# Reading a Binding Surface, One Swap at a Time

The target is a DUF5067 domain-containing protein from *Furfurilactobacillus siliginis*. The binder, a 71-residue miniprotein, covers a patch built from two helical stretches (D86 to D87 and D115 to V125) and the loops beside them. The patch is mixed. The target's A62, L63, L107, I109, I121 and V125 offer greasy surface, D87, D115 and D123 carry negative charge, and R66 and K141 carry positive charge.

Target sequence: MTVALLVTVVILTGCGQQNNSSHQHKAVPKQTQPQSVTFTKQTLKTTQGTIKLGTPRLVASALPNRQQFLIPYTFHNTSKKQLVPDDTWTKYISATQAGQSLTTGSLSITGGNSDTDNDAINDSVSPVDAGQTKTVGAMYKVNPTAGPVTLIVKAHQKIIGKLPLPLPAN

Starting binder sequence: DDDDDEERYARLRREAEEYIDFVRRNRDDPRYRDVDLEYLEQFRRLPPSDKLQRNFNTFVRLNGGDEAFLD

Backbone model:
């Protein structure tokens, strides 16, 4: 069954882009090479899906005096099977603040959170069908006064991107 | 209505108690060492709802407990 996987790759060379379907997507002899994972302009493209970062915000935690850094993102499933957005996020992305690794945050469950934030986090662990796009979110416990959160994007044990995200003003 | 709520209330509280105990027993495992027990206690104390149940399930999945906790 490995076949189809390859006819397509996608692609990089998109090639002409426009009218191409012609592109012969039969793909071509050089399709045997896997697509590279890239991170540019706040967009992570992987062999399974594309993550595009939205604008982060600070949100309340259920615990007093804790804040969470919520990073909304769209996940587009470019594969042929169901995928869970958070599986792709955690495979490639981690976060640091002031040199310390950050851990997963938790939304307040007693109030103060918008339905949109709650749904984004819950949807991040739900399947997204092949070809579909969903807006979801990731969140981290942060120190609201320790400066920006830096996302570290890694593929094959190499850092391929670092993105400092400022903390929103209180 | 009231009987269904009582059952959901008891079930979510029981699930939260079980997950809390599971996390405590497994603190030596890096997946569970930093799980926020104070946060988990709120699932036991708050009135149950479908939203609270979904939030609990999401927390378990995000903290790596789904597969090991269920088995």
């Amino acid at each position: 069954m490995t076949v189809a996987l390859l006819v397509t790759v996608v692609i990089l060379t998109g090639c002409g882009q426009q009218n191409n379907s012609s592109h012969q997507h039969k793909a071509v002899p050089k399709q045997t090479q896997p697509q590279s994972v890239t991170f540019t302009k706040q967009t992570l493209k992987t062999t399974q899906g594309t993550i595009k970062l939205g604008t982060p915000r600070l949100v309340a935690s259920a615990l007093p005096n804790r804040q969470q850094f919520l990073i909304p993102y769209t996940f587009h499933n470019t594969s042929k099977k169901q995928l869970v957005p958070d599986d792709t996020w955690t495979k490639y992305i981690s976060a640091t603040q002031a040199g310390q690794s950050l851990t997963t945050g938790s939304l307040s469950i007693t109030g103060g959170n918008s339905d949109t934030d709650n749904d984004a986090i819950n949807d991040s662990v739900s399947p997204v069908d092949a070809g579909q796009t969903k807006t979801v979110g990731a969140m981290y416990k942060v120190n609201p006064t320790a400066g920006p959160v830096t996302l570290i994007v890694k593929a094959h044990q190499k850092i391929i991107g670092k993105l400092p995200l400022p903390l929103p003003a209180n | 209505d009231d009987d269904d709520d009582e059952e959901r209330y008891a079930r979510l509280r029981r699930e939260a108690e079980e997950y809390i105990d599971f996390v405590r027993r497994n603190r030596d495992d890096p997946r569970y060492r930093d799980v926020d027990l104070e946060y988990l206690e709120q699932f036991r104390r708050l009135p149950p709802s479908d939203k609270l149940q979904r939030n609990f399930n999401t927390f378990v999945r995000l903290n790596g407990g789904d597969e090991a906790f269920l088995d």

The binder's helix 3 supplies much of the contact. K51, R54 and R61 pair with the target's D115, D123 and D87, N55 and T58 hydrogen-bond among its helix residues, and L52 and L62 add greasy contact. Helix 2 brings E38, Y39, Q42 and F43 to the loops.

All structures and binding effects here are computed estimates, and none has been tested at the bench. Each candidate is compared with the incumbent, the best design so far, and replaces it only if predicted to bind better. Otherwise its swaps are dropped.

## 1. K51M, R54Y and R61Y

This candidate made three swaps along helix 3, and together they were predicted to be strongly harmful. In the incumbent, K51 paired with the target's D115, R54 with D123 and R61 with D87. Methionine and tyrosine carry no positive charge, so all three salt bridges became impossible, which probably contributed. The model found no dependable placement for this version, so its new contacts cannot be read.

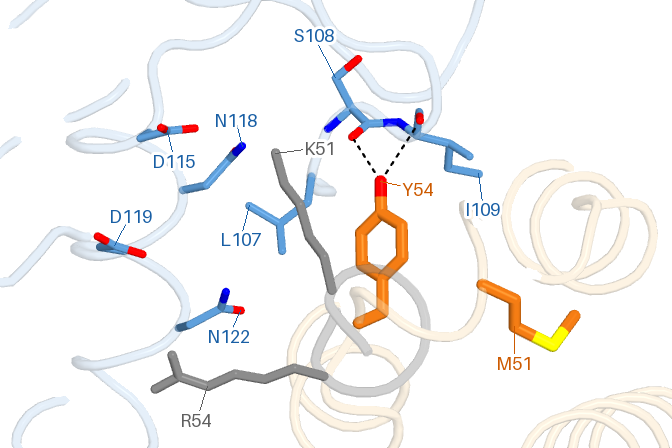
Close-up of the binder's R54Y and K51M, with the old side chains in gray, the new ones in orange and target residues including D115, N118 and N122 in blue. The close-ups each come from a single predicted structure, whose polar contacts are dashed; a bond that most other predictions lack is treated as absent in the text.

## 2. K51G, F59E and R61M

Again all three swaps sat on helix 3, and predicted affinity was lower. G51 lost the salt bridge to the target's D115 and touched nothing steadily. M61 still lay against V125 but gave up its charge pairing with D87. E59 gained a hydrogen bond to S106, where F59 had made only marginal contact. Losing two positive charges opposite target acids may have outweighed that gain, though the swaps were not tested separately.

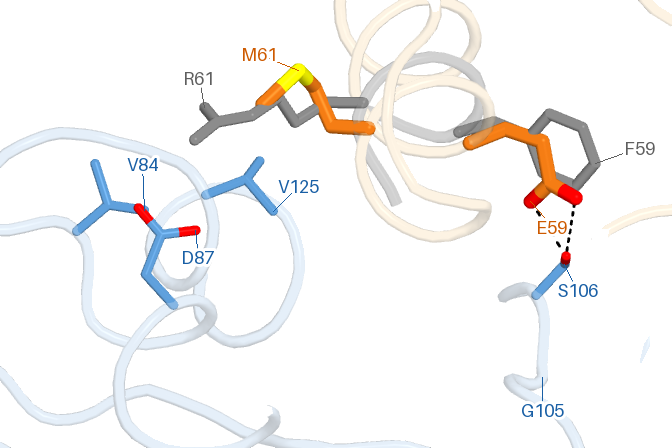
Close-up of the binder's R61M and F59E, with target residues including D87, S106 and V125.

## 3. E18Q and L52S

One swap lay on helix 1, away from the target, and the other on helix 3 at the interface. The pair was predicted to be helpful, so this candidate became the incumbent. Position 18 had no steady target contact before or after. At position 52, leucine's greasy contact with the target's I109 gave way to a hydrogen bond from serine to that residue's backbone. N55 also gained a hydrogen bond to the backbone of S108, while Q42 lost one to the backbone of A62. The new polar contacts may explain the gain, but E18Q cannot be ruled out as a contributor.

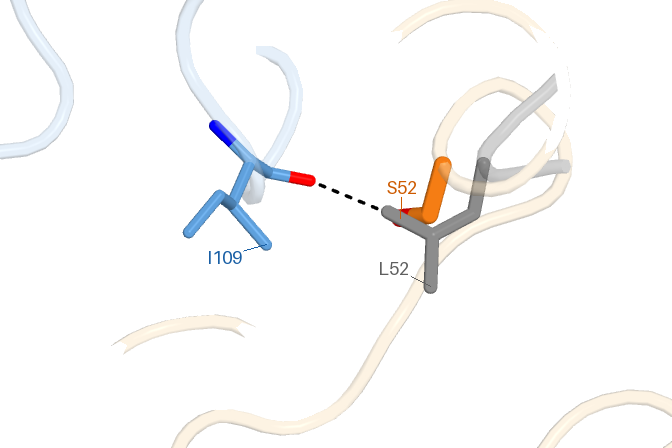
Close-up of the binder's L52S beside the target's I109.

## 4. N55Y, T58Q and R61N

With Q18 and S52 now in place, three more helix 3 positions changed, and predicted affinity was much lower. N55 had hydrogen-bonded to the target's N118, N122 and the backbone of S108. T58 had touched I121, N122 and V125, and R61 had paired with D87. Asparagine at 61 has no charge to offer D87, and tyrosine at 55 is far bulkier than asparagine; either could have hurt. No trustworthy docked arrangement emerged to show more.

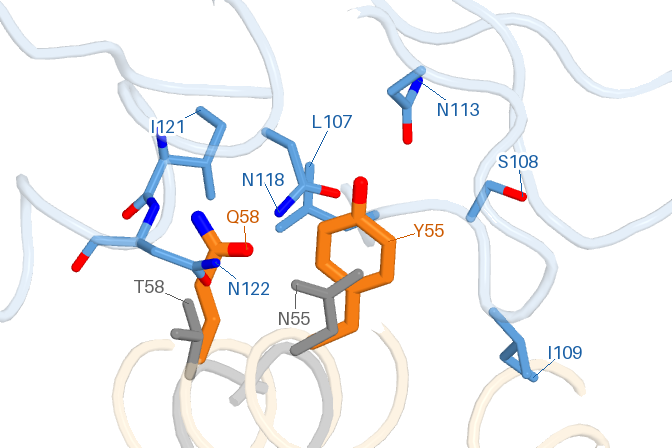
Close-up of the binder's N55Y and T58Q, laid onto the earlier design's pose, with target residues including L107, N118 and N122.

## 5. D21E and Y39N

D21E, on helix 1, kept the same charge away from the interface, while Y39N changed a helix 2 contact residue. The combination was predicted to be strongly harmful. N39 kept the hydrogen bond to the backbone of the target's L107 and still touched I109, exchanging contact with S106 for contact with A62. Elsewhere, D36 lost its salt bridges to R66 and K141, and E38 lost its own to R66. R54 gained a hydrogen bond to S126. The missing charge pairs are a plausible reason for the drop.

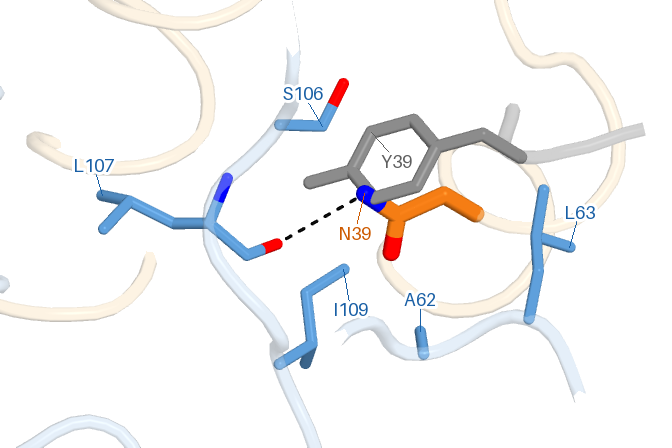
Close-up of the binder's Y39N, with target residues including A62, L107 and I109.

## 6. A10R and Y39N

Y39N returned, this time with a helix 1 swap that met no target residue. Predicted affinity was again much lower, and the binder's placement shifted. N39 held its hydrogen bond to the backbone of the target's L107 but otherwise touched only A62. D36 lost its salt bridge to K141, E38 lost the one to R66, and Q42 moved off L63. There were gains too: D34's backbone hydrogen-bonded to K141, and R54 reached S126. As before, weakened charge pairing may have mattered.

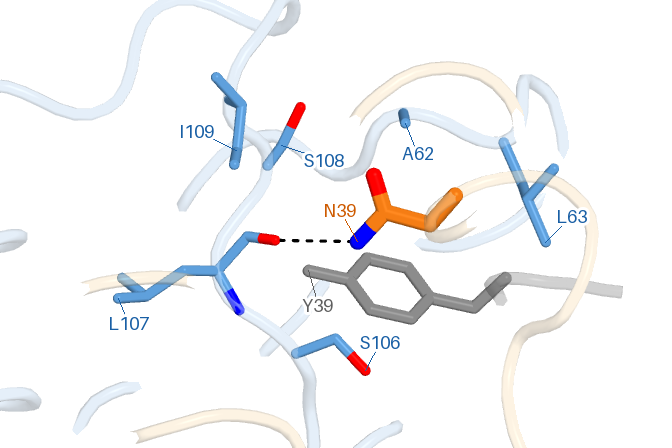
Close-up of the binder's Y39N in this candidate, with target residues including A62, S106 and L107.

## 7. E38Y and Q42V

Both swaps fell on helix 2, and they were predicted to be strongly harmful together. Y38 stayed against the target's L63 but, being uncharged, could not keep glutamate's salt bridge to R66. V42 kept contact with I109 and lost L63. Farther along, D36 lost its pairing with K141, while S52 and N55 lost their hydrogen bonds to the backbones of I109 and S108. The loss of polar contacts fits the result, but neither swap can be singled out.

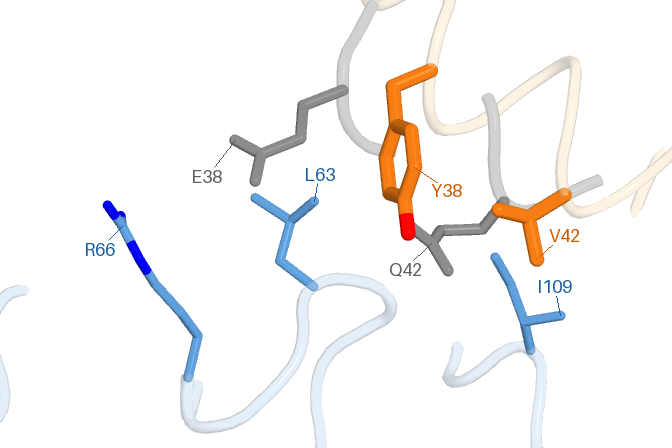
Close-up of the binder's E38Y and Q42V, with the target's L63, R66 and I109.

## 8. K51R, S52L and N55Y

Here helix 3 received a like-charged swap, a return to the starting leucine at 52, and a large aromatic at 55. Predicted affinity was much lower. R51 preserved the salt bridge to the target's D115, so a lost charge there does not explain the fall. L52 regained greasy contact with I109 but gave up serine's hydrogen bond to its backbone. Y55 lay against L107, I109, N118 and N122, yet N55's hydrogen bonds were gone. Contact area seems not to have made up for lost polar pairing.

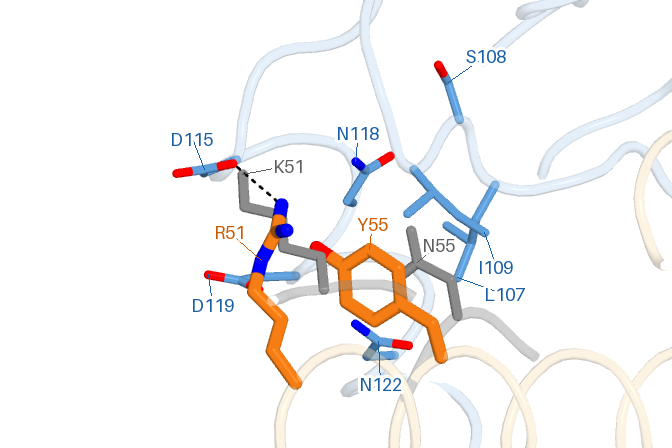
Close-up of the binder's N55Y and K51R, with target residues including D115, N118 and N122.

## 9. R54T, N55L and L62R

These three helix 3 swaps were predicted to be strongly harmful as a set. T54 still touched the target's N122 but lost the salt bridge to D123. L55 rested on L107 and I109 without any of asparagine's hydrogen bonds. R62, by contrast, looked productive: it paired with D86 and hydrogen-bonded to S124 and the backbone of G137. Those new contacts did not rescue the candidate, perhaps because established polar contacts at 54 and 55 had vanished.

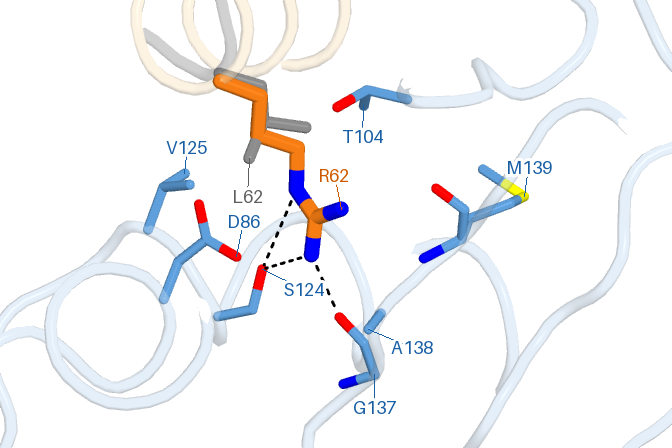
Close-up of the binder's L62R, with target residues including D86, S124 and G137.

## 10. Y39F, F43L and S49E

Two helix 2 swaps joined one in the following loop, and predicted affinity was much lower. Y39 had hydrogen-bonded to the backbone of the target's L107, F43 had rested on I109, and S49 had scarcely met I109. Phenylalanine lacks tyrosine's hydroxyl and so cannot make that hydrogen bond, one likely cost. The model was too unsure of the docking to show what replaced these contacts.

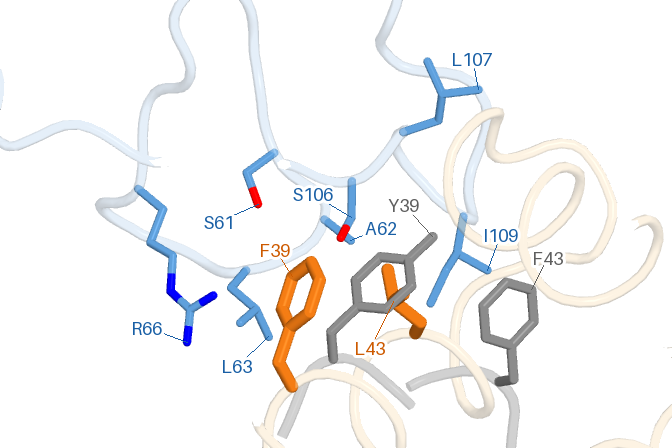
Close-up of the binder's Y39F and F43L, laid onto the earlier design's pose, with target residues including A62, L107 and I109.

## 11. E38H, P47F and R54F

Spread over helix 2, a loop and helix 3, these swaps were predicted to be strongly harmful. E38 had paired with the target's R66 and R54 with D123, whereas P47 had only grazed T110. Neither histidine nor phenylalanine brings the negative charge that suits R66, and phenylalanine cannot answer D123's charge. That mismatch is a reasonable suspect, although the binding arrangement itself was left unresolved.

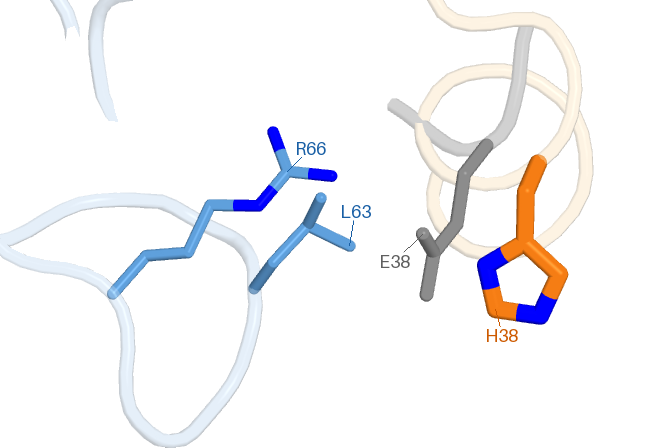
Close-up of the binder's E38H, laid onto the earlier design's pose, with the target's L63 and R66.

## 12. Y39L, Q42R and K51P

With two swaps on helix 2 and one on helix 3, this candidate had much lower predicted affinity. Leucine at 39 cannot form tyrosine's hydrogen bond to the backbone of the target's L107, and proline at 51 cannot form lysine's salt bridge to D115. Q42 had been in greasy contact with L63 and I109, where arginine places a charge. Any of these may have contributed; no reliable pose was available to separate them.

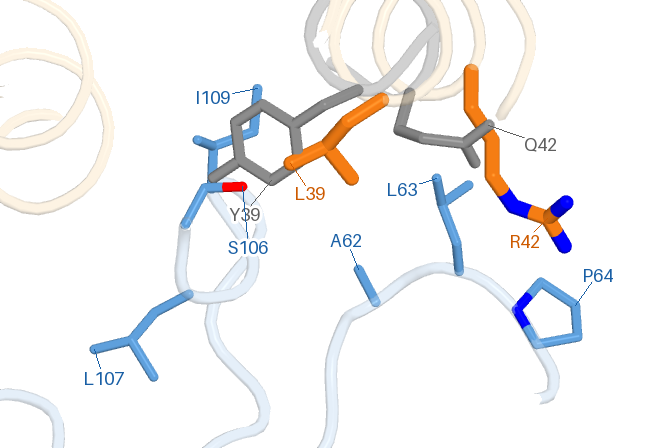
Close-up of the binder's Y39L and Q42R, with target residues including L63, L107 and I109.

## 13. D3E, A10R and S52L

Two swaps lay outside the interface, in the leading loop and helix 1, while S52L restored the starting residue on helix 3. The set was predicted to be harmful. L52 touched the target's I109 but lost the hydrogen bond to its backbone. D36 also lost its salt bridge to K141, Q42 its contact with L63, and N55 its contact with L107. Swapping a polar side chain for a greasy one at 52 may have been part of the cause.

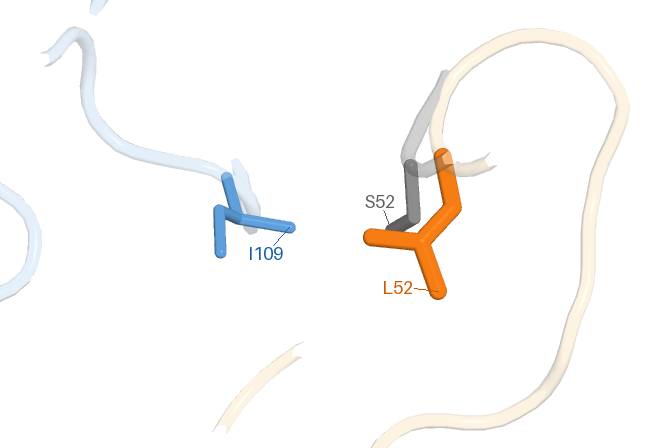
Close-up of the binder's S52L beside the target's I109.

## 14. A10R, Y39N and G64I

This candidate repeated A10R with Y39N and added G64I near the end of helix 3. It was predicted to be helpful and became the incumbent. N39 hydrogen-bonded to the backbones of the target's L107 and I109, and also touched S108. D34's backbone bonded to K141, and K51 gained contact with N118. E38 lost its salt bridge to R66, and S52 exchanged its hydrogen bond for simple contact with I109.

Since the same pair without G64I had fared far worse, the added isoleucine made the predicted difference in this setting. It touched no target residue, so the contacts do not show how; an effect on the binder's own fold is possible.

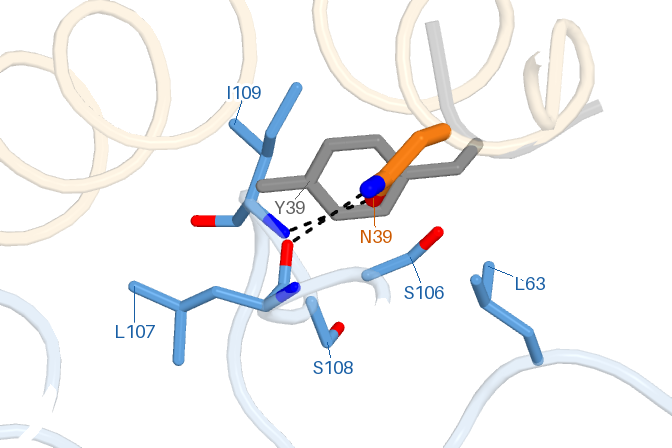
Close-up of the binder's Y39N, with the old binder laid onto the new pose and target residues including L107, S108 and I109.

## 15. R54T, T58E and F59M

Building on R10, N39 and I64, these helix 3 swaps were predicted to be strongly harmful. R54 had paired with the target's D123 and hydrogen-bonded to S126. T58 had sat among L107, I121, N122 and V125, and F59 had rested on S106 and I109. Threonine cannot replace arginine's charge, and glutamate puts a charge into a partly greasy pocket, so both are possible causes. The replacement contacts remained unclear.

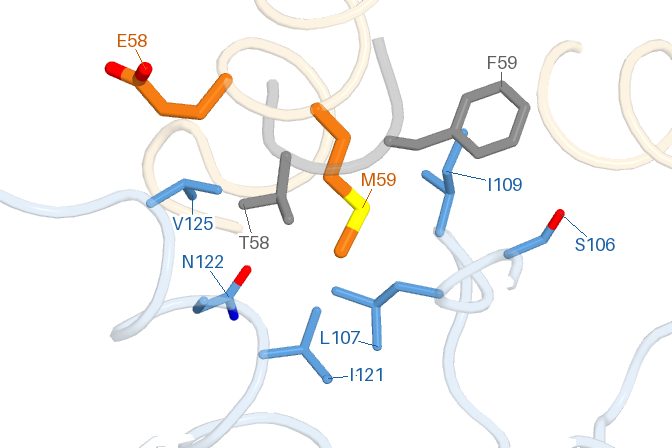
Close-up of the binder's T58E and F59M, laid onto the earlier design's pose, with target residues including I109, I121 and V125.

## 16. D36Y, N55D and T58I

One loop swap and two on helix 3 gave much lower predicted affinity. D36 had paired with the target's K141 and hydrogen-bonded to S106; tyrosine has no charge for K141. N55 had hydrogen-bonded to N118, N122 and the backbones of S108 and I109. T58 had hydrogen-bonded to N122, which isoleucine's side chain cannot do. Lost polar pairing is the likeliest thread, but the model gave no firm view of the altered interface.

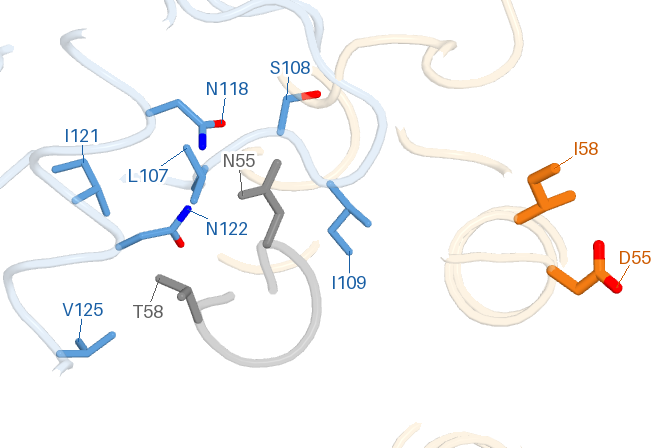
Close-up of the binder's N55D and T58I, laid onto the earlier design's pose, with target residues including N118, I121 and N122.

## 17. D3E, D21E and E67L

None of these swaps, in the leading loop, helix 1 and helix 4, met the target before or after. Even so, predicted affinity was higher, and the candidate became the incumbent. The only recorded interface change was a loss, K51's contact with the target's N118, so the contacts do not explain the gain. D3E and D21E preserve charge while E67L removes one, but no swap was isolated here.

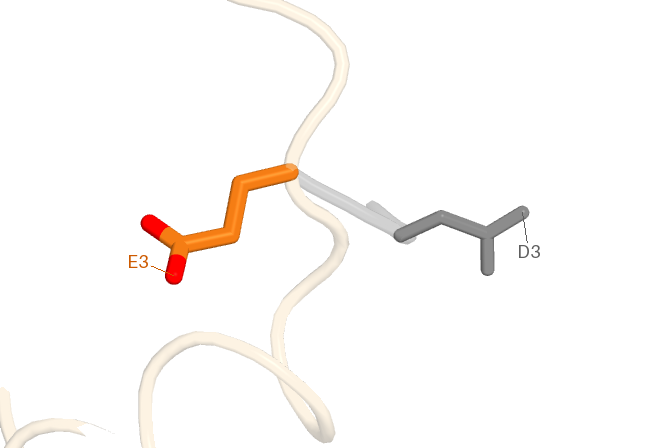
Close-up of the binder's D3E, with the old binder laid onto the new pose and no target residue close enough to be drawn.

## 18. Q18E, N55D and L62R

The last candidate restored the starting glutamate on helix 1 and changed two helix 3 contact residues. It was predicted to be strongly harmful. Q18 had no target contact, N55 held its network around the target's N118 and N122, and L62 rested against V125. Aspartate adds a negative charge near an acidic stretch of the target, and arginine replaces a greasy side chain, so either could have hurt. The pose was too uncertain to tell.

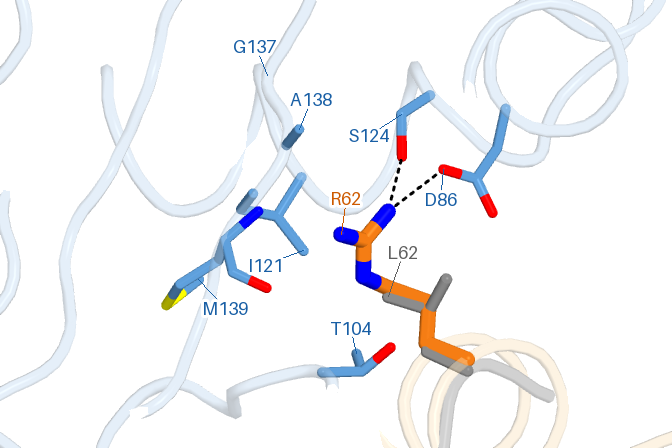
Close-up of the binder's L62R, with target residues including D86, S124 and G137.

## The final design

The incumbent after candidate 17 was the overall best, with much higher predicted affinity than the starting design. It carries D3E, A10R, E18Q, D21E, Y39N, L52S, G64I and E67L.

Final binder sequence: DDEDDEERYRRLRREAEQYIEFVRRNRDDPRYRDVDLENLEQFRRLPPSDKSQRNFNTFVRLNIGDLAFLD

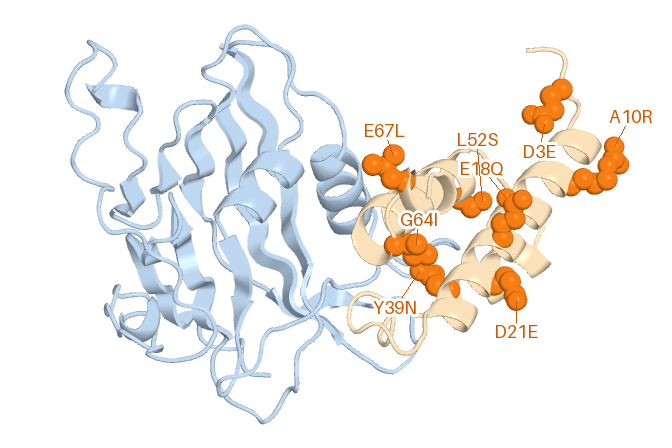
The whole final complex, with the target in pale blue, the binder in pale orange and the side chains that differ from the start as orange spheres.

## What this target wants from a binder

The predictions favor a polar, well-matched helix 3. Positive charge belongs at 51, 54 and 61, facing the target's D115, D123 and D87. Every candidate that removed one of these charges fared worse, though always alongside other swaps. K51R kept its salt bridge in a losing set, so its own effect is unknown.

Asparagine at 55 looks especially well suited, hydrogen-bonding to N118, N122 and nearby loop backbone. Tyrosine, leucine and aspartate there all appeared in losing sets. At 58, the predictions favor threonine, small and able to both hydrogen-bond and touch greasy neighbors. Serine at 52 was favored over leucine, though its hydrogen bond to I109's backbone was absent from the final model, so that bond cannot be the whole story.

Greasy contacts still matter: F43, F56 and F59 meet I109, and L62 meets V125. Arginine at 62 found new partners once, yet both sets containing it lost. In the loop before helix 2, D36 suits K141.

Position 39 carries the subtlest lesson. Asparagine lost twice and won once, when G64I joined it, so its value depends on context. E38's pairing with R66 seems dispensable, since the final design lacks it. The predictions advise against trading matched charges and hydrogen bonds for bulk, and against ignoring residues that never touch the target.